A tyrosine on a target helix is the landmark of this site, with hydrophobic side chains nearby and charged ones around the edges. It belongs to the ascorbate-specific PTS system EIIA component from Brachyspira, and our binder is a nanobody. Structures and binding outcomes alike come from computation, and nothing here is measured.

Here is the target: MLKELLKDNIQIIDSVSDWQEALSIGAYCLLKKGFIKEEYIKAIINDVYKYGPYIVLTDGVAMPHSRPENGVIKKSMSLLKVRNAVDFYKTEKKVYLFFTLAAEDSNSHQDAVLELADFLCDNEKLNKLITEDLNEKEILNLI

And here is the starting nanobody: QVQLQESGGGLVQPGGSLRLSCAASGTEYGLYAMGWYRQAPGKERELVASILINDDKKYAESVEGRFTISRDNVKNTLYLQMNSLKPEDTAMYYCRDKVTQSWGQGTQVTVSS

Predicted structure:
């Protein structure tokens, strides 16, 4: 479930210098825990340059990810919340929430996307997550 | 707990060079996302250069072409090579770990005749 994936994988910061920094910081805990390889982070950034802002799901939210062969070790997800809006590559959309996804295969990817999509459709919960000063425990309770 | 110690600052003439070092300890994954910042008297602290895990580097416009950020993950040390120094580069220079949001104590760079 989304809550179980995100436990101990949530970070909140005030601001970042750019979207590449956001992607790097957002993936850090997965790298530290051994769920992804360093090359996975590089692949996500390179894929954005190559294919555009495909990871921006809606205004306020991105789901950084790449193909499993680019360095996924274990199914995992992290959340980075940035309090100040982050400008993203070649789009007018602003991003506050970075849900980094590492999926081992197509089924794990689809399951994670569906669980995240269910949360993102709840506009009240989404707006609360973006705008309120919640700690990690409160974020987990919201999700 | 990440701890950062800058060194290599000093007094230098215009056009000269300095190499700043930032020794990091207590890191769980080494030098992941790092930056050099500077603060001149009476001004806000500003980003000078940054380096990410993918070796993506960014520089302030005022230093591009003159400064080079690099890292040595064996020595756990971040570097800033500063060439063609100008009086306006005079500032306290700080190392930052962007993941933990930690700062070093700073090292002074003074560029004057």
């Amino acid at each position: 479930m989304l809550k179980e994936l995100l436990k101990d994988n949530i970070q909140i910061i005030d601001s970042v210098s750019d979207w590449q920094e956001a992607l790097s910081i957002g993936a850090y805990c997965l790298l530290k825990k051994g769920f992804i390889k360093e090359e996975y982070i590089k692949a996500i950034i390179n894929d954005v340059y190559k294919y555009g802002p495909y990871i921006v799901l809606t205004d306020g939210v991105a789901m950084p990810h790449s193909r499993p062969e680019n360095g996924v070790i274990k199914k995992s997800m992290s959340l980075l919340k940035v309090r100040n809006a982050v400008d993203f590559y070649k789009t007018e959309k602003k991003v506050y929430l970075f849900f980094t996804l590492a999926a081992e295969d197509s089924n794990s990817h689809q399951d994670a996307v569906l669980e995240l999509a269910d949360f993102l459709c709840d506009n009240e919960k989404l707006n609360k997550l973006i705008t309120e000063d919640l700690n990690e425990k409160e974020i987990l309770n919201l999700i | 707990q990440v701890q950062l110690q800058e060194s290599g600052g000093g007094l230098v003439q215009p056009g000269g060079s300095l190499r700043l070092s930032c020794a990091a300890s207590g890191t769980e994954y080494g030098l992941y996302a790092m930056g050099w910042y500077r603060q001149a008297p009476g001004k806000e602290r500003e980003l000078v250069a940054s380096i990410l895990i993918n070796d993506d580097k960014k520089y302030a416009e005022s230093v591009e072409g003159r400064f080079t950020i690099s890292r040595d993950n064996v020595k756990n040390t971040l570097y800033l090579q500063m060439n063609s120094l100008k009086p306006e580069d005079t500032a306290m220079y700080y190392c930052r770990d962007k993941v933990t949001q930690s700062w070093g104590q700073g090292t002074q760079v003074t560029v004057s005749s």

Numbering runs sequentially along each chain, without an antibody scheme. Our landmark is the target's Tyr28, met by the binder's Tyr29 and Tyr32 from CDR1 and Val99 from CDR3. CDR2 reaches the target's Asp18, Gln20, Glu21, Glu38 and Lys42. We compare each mutant with the baseline, the best design so far.

## Lys58 to Ser

When we change Lys58 to Ser, predicted binding declines sharply. This CDR2 lysine makes a salt bridge with the target's Asp18 and a hydrogen bond to its Gln20. The mutant has no reliable placement on the target, but serine is plausibly too short to reach this polar loop region.

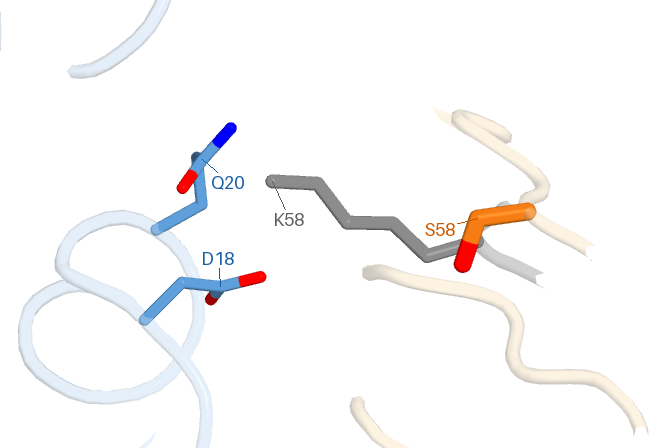
Lys58 to Ser, with the old side chain gray, the new one orange, and the target's Asp18 and Gln20 blue. The close-ups each come from a single predicted structure, whose polar contacts are dashed; the discussion ignores those that don't recur across predictions.

## Asn54 to Trp

For Asn54 to Trp, we'd expect much weaker binding than the baseline's. The asparagine, in CDR2, rests against the target's Lys42. A bulky indole may not fit there, though the modelled complex is too uncertain to tell.

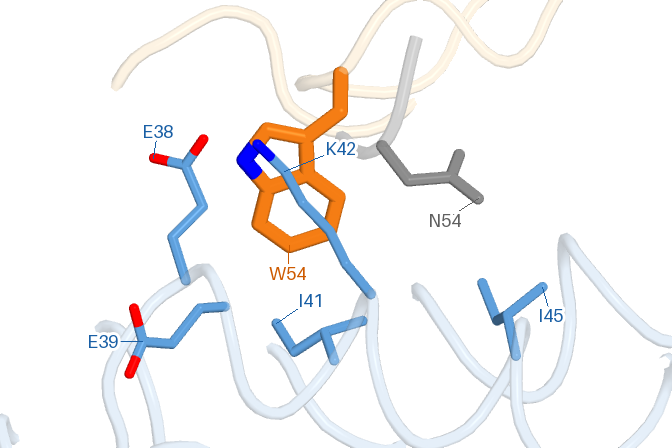
Asn54 to Trp, laid onto the baseline's pose, near the target's Glu38, Ile41, Lys42 and Ile45.

## Leu52 to Val

Modelled with the target, Leu52 to Val looks like a far weaker binder. This CDR2 leucine lies against the target's Gln20 and Glu21. We get no trustworthy pose with valine, which is a carbon smaller and may leave that surface poorly covered.

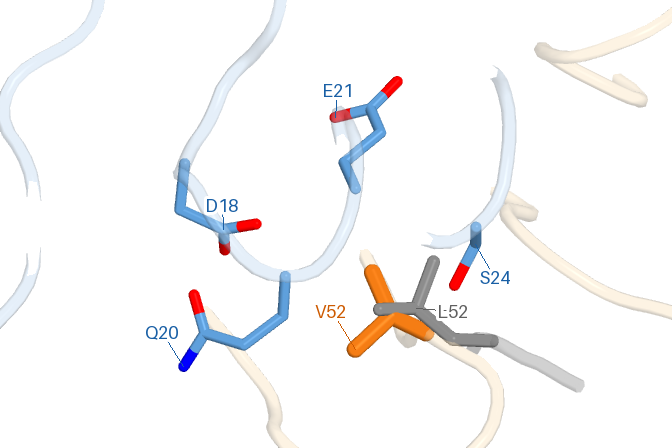
Leu52 to Val, with the target's Asp18, Gln20, Glu21 and Ser24.

## Tyr29 to Lys, Asp56 to Ser

Changing Tyr29 to Lys and Asp56 to Ser is predicted to leave an about equally good binder. The tyrosine lies against the target's Tyr28 and Leu31 and hydrogen-bonds to its Glu38, whereas lysine only grazes the target's Lys32. In CDR2, position 56 brushes the target's Gln20 either way. Other contacts shift too, but they don't explain why losing the ring costs so little. We keep the baseline.

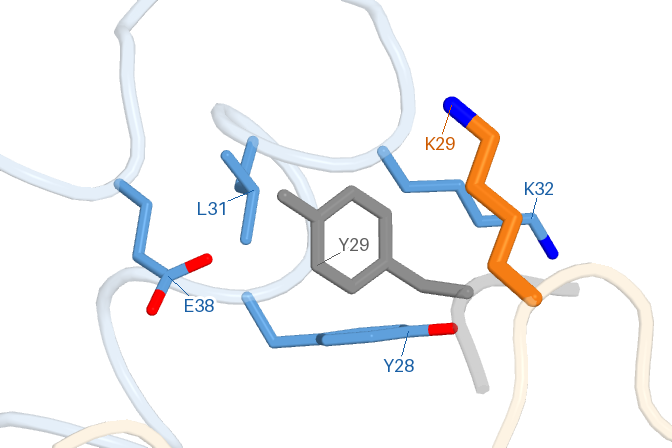
Tyr29 to Lys, with the target's Tyr28, Leu31, Lys32 and Glu38.

## Ile53 to Thr, Asp56 to Glu

With Ile53 to Thr and Asp56 to Glu in place, the modelled binder falls far below the baseline. The CDR2 isoleucine contacts the target's Glu38, and the mutant finds no dependable pose. Threonine offers less hydrophobic surface, while glutamate extends a negative charge near an acidic patch. Either could be responsible.

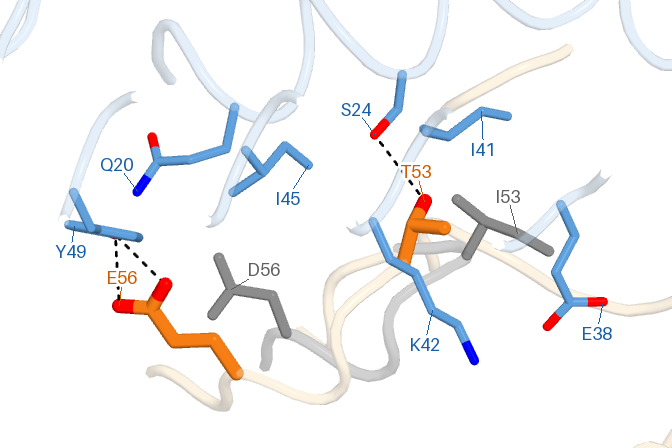
Ile53 to Thr and Asp56 to Glu, with target residues including Gln20, Glu38, Ile41 and Lys42.

## Leu52 to Arg, Asp56 to Glu

Following Leu52 to Arg and Asp56 to Glu, we expect the target to be bound far less well. Arginine might seem a natural partner for the target's Glu21, but it replaces a compact hydrophobic contact, and no convincing complex emerges. Again we can't separate the two changes.

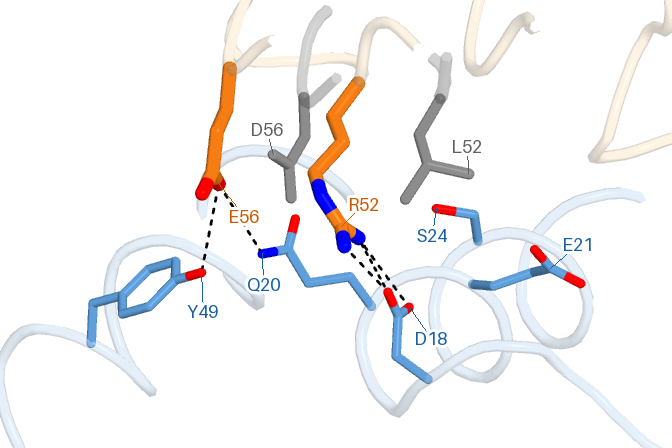
Leu52 to Arg and Asp56 to Glu, with target residues including Asp18, Gln20 and Glu21.

## Ser50 to Asn, Leu52 to Ile

When we introduce Ser50 to Asn and Leu52 to Ile, predicted binding improves. The CDR2 serine has no consistent partner, while the longer asparagine hydrogen-bonds to the target's Glu21. Isoleucine keeps leucine's size and its contact with the target's Gln20, though not with Glu21. The new bond may help, but the credit belongs to the pair, and both enter the baseline.

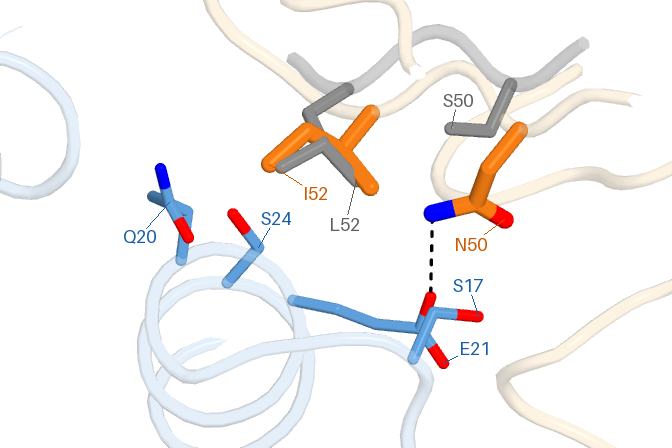
Ser50 to Asn and Leu52 to Ile, with the target's Ser17, Gln20, Glu21 and Ser24.

## Lys98 to Gln

For Lys98 to Gln, we'd expect much weaker binding. This CDR3 lysine forms a salt bridge with the target's Glu21 and a hydrogen bond to its Ser17. Glutamine loses both, although it does hydrogen-bond to Glu21. The binder's Lys58 also loses its salt bridge. A neutral amide seems a poor substitute for the charge here.

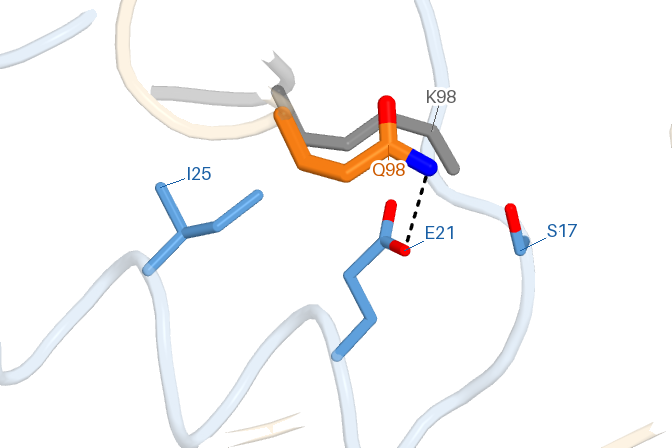
Lys98 to Gln, with the target's Ser17, Glu21 and Ile25.

## Glu28 to Lys

In the model, Glu28 to Lys is a far weaker binder. This CDR1 glutamate forms a salt bridge with the target's Lys32. Reversing its charge probably turns attraction into repulsion, though the mutant's position is too uncertain to show that.

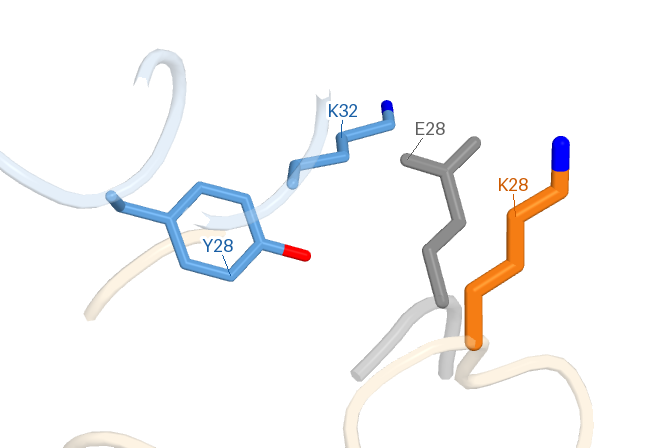
The binder's Glu28 to Lys, with the target's Tyr28 and Lys32.

## Ile53 to Phe

Changing Ile53 to Phe is predicted to give a much stronger binder. In the baseline, isoleucine touches the target's Glu38 and Ile41. The ring keeps those and adds Ser24 and Lys42, apparently filling the space between two helices more fully. Meanwhile, the binder's Asn50 and Lys58 gain hydrogen bonds to the target's Ser17. Lys58 gives up its salt bridge, so that bridge appears dispensable. Phe53 joins the baseline.

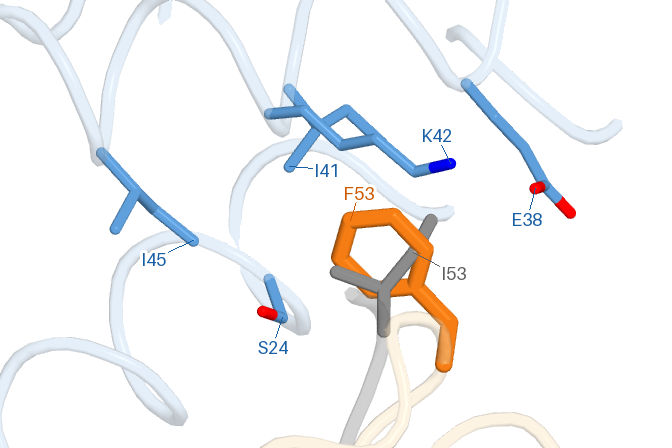
Ile53 to Phe, with the target's Ser24, Glu38, Ile41, Lys42 and Ile45.

## Tyr29 to Asn

With Tyr29 to Asn in place, the modelled binder underperforms the baseline. Asparagine keeps contact with the target's Tyr28 but loses Leu31 and the hydrogen bond to Glu38. Yet the earlier lysine mutant, with its accompanying Ser56, lost these too and held steady, so the missing contacts aren't a full explanation.

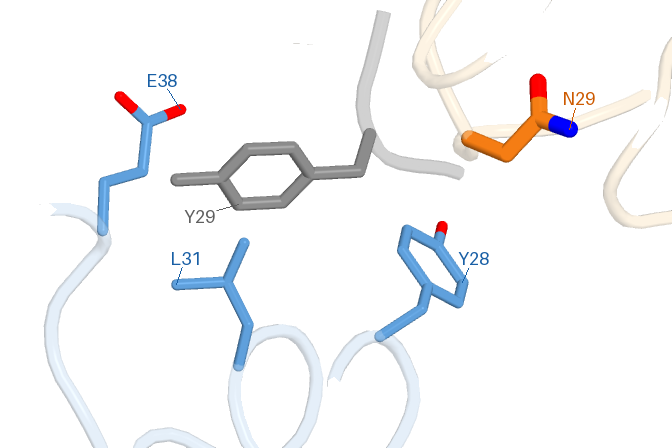
Tyr29 to Asn, with the target's Tyr28, Leu31 and Glu38.

## Asp56 to His

Following Asp56 to His, we expect the target to be bound better. The aspartate has no lasting contact in this baseline. Histidine lies against the target's Gln20 and hydrogen-bonds to both Gln20 and Asp18. Serine, tried in a pair, also removed the charge without a gain, so the ring's reach and bonding may be what count. Elsewhere, the binder's Ala33 meets the target's Ile25, while the binder's Asn54 and Lys98 let go of the target's Lys42 and Ser17, respectively. We carry His56 forward.

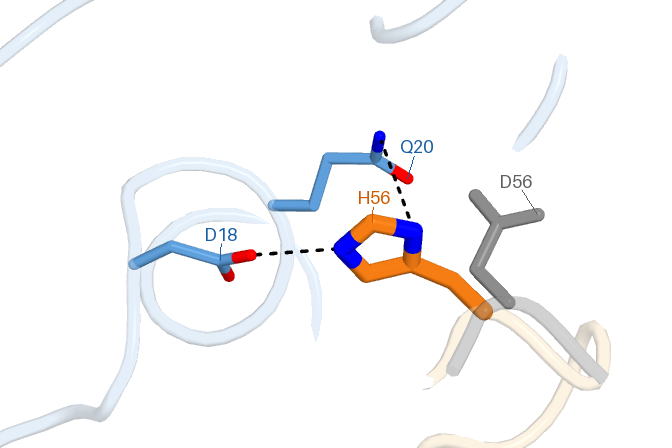
Asp56 to His, with the target's Asp18 and Gln20.

## Asn50 to His, Lys58 to Arg

When we introduce Asn50 to His and Lys58 to Arg, predicted binding drops steeply. Histidine keeps a hydrogen bond to the target's Ser17 but loses the one to Glu21. Arginine trades lysine's bond to the Ser17 backbone for a salt bridge with the target's Asp18. That bridge evidently isn't enough, though we can't assign the loss to either change.

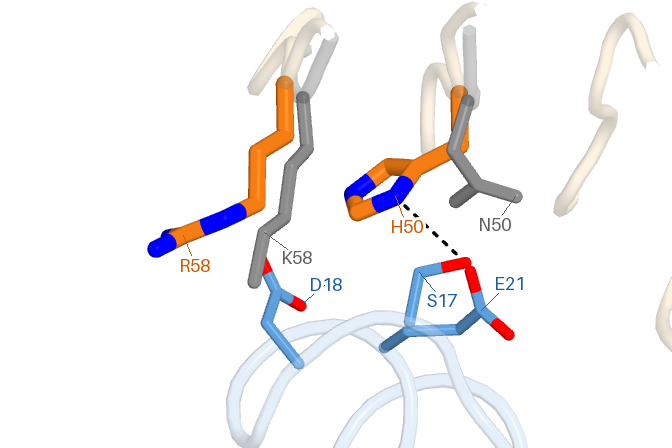
Asn50 to His and Lys58 to Arg, with the target's Ser17, Asp18 and Glu21.

## Lys58 to Arg, Val99 to Phe

For Lys58 to Arg with Val99 to Phe, we'd expect much weaker binding. Valine sits against the target's Tyr28, while its backbone hydrogen-bonds to the target's Gln11. The mutant can't be placed with confidence. Phenylalanine may crowd that spot, but Arg58 appears in both this mutant and the previous one and could equally be the cause.

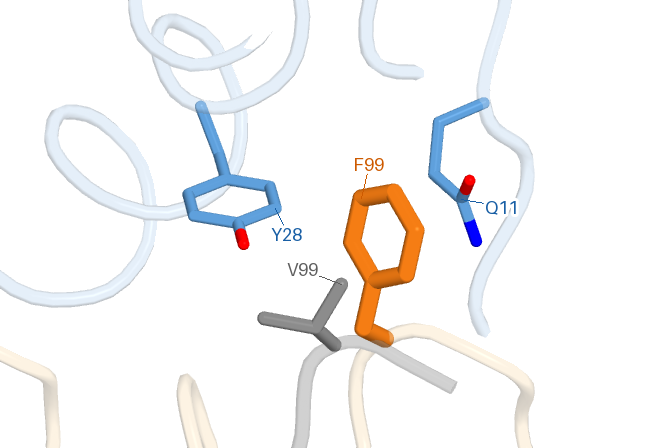
Val99 to Phe, with the target's Gln11 and Tyr28.

## Tyr29 to Ile, Ala33 to His

Modelled in complex, Tyr29 to Ile with Ala33 to His looks far weaker than the baseline. The tyrosine covers the target's Tyr28, Leu31 and Glu38, and the CDR1 alanine sits against its Ile25. Histidine may lack room, or isoleucine may suit the surface poorly. Without a credible pose, we can't say which.

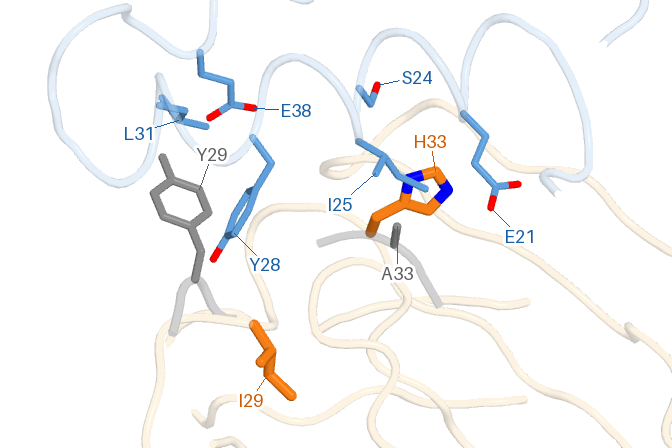
Tyr29 to Ile and Ala33 to His, with target residues including Ile25, Tyr28, Leu31 and Glu38.

## What this target wants

The best design carries Ser50 to Asn, Leu52 to Ile, Ile53 to Phe and Asp56 to His, all in CDR2. Its modelled interface is confident, and its predicted binding is far better than at the start.

Here is its sequence: QVQLQESGGGLVQPGGSLRLSCAASGTEYGLYAMGWYRQAPGKERELVANIIFNDHKKYAESVEGRFTISRDNVKNTLYLQMNSLKPEDTAMYYCRDKVTQSWGQGTQVTVSS

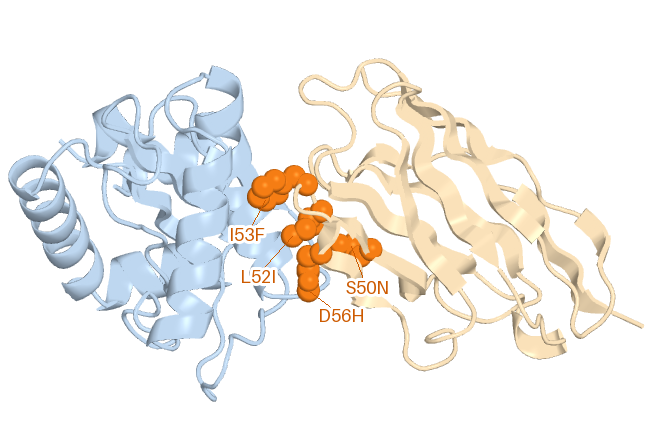
The final complex, with the target pale blue, the binder pale orange, and side chains that differ from the start as orange spheres.

The predictions favor an aromatic ring at binder position 53, between the target's helices, and a leucine-sized hydrophobic residue at 52. Facing the target's polar stretch from Ser17 to Glu21, they favor hydrogen bonding from Asn50, His56 and Lys58. They also favor complementary charges, with the binder's Lys98 opposite the target's Glu21 and its Glu28 opposite Lys32.

Around the target's Tyr28, the preferred design retains Tyr29, Tyr32 and Val99, although position 29 shows some tolerance and 32 is untested.

The predictions argue against shortening binder positions 52 or 58, neutralizing 98, reversing the charge at 28, or placing tryptophan at 54 or asparagine at 29. Glu56, Arg58, Phe99 and His33 appear only in pairs that fare poorly, so they call for caution, with their individual effects still unknown.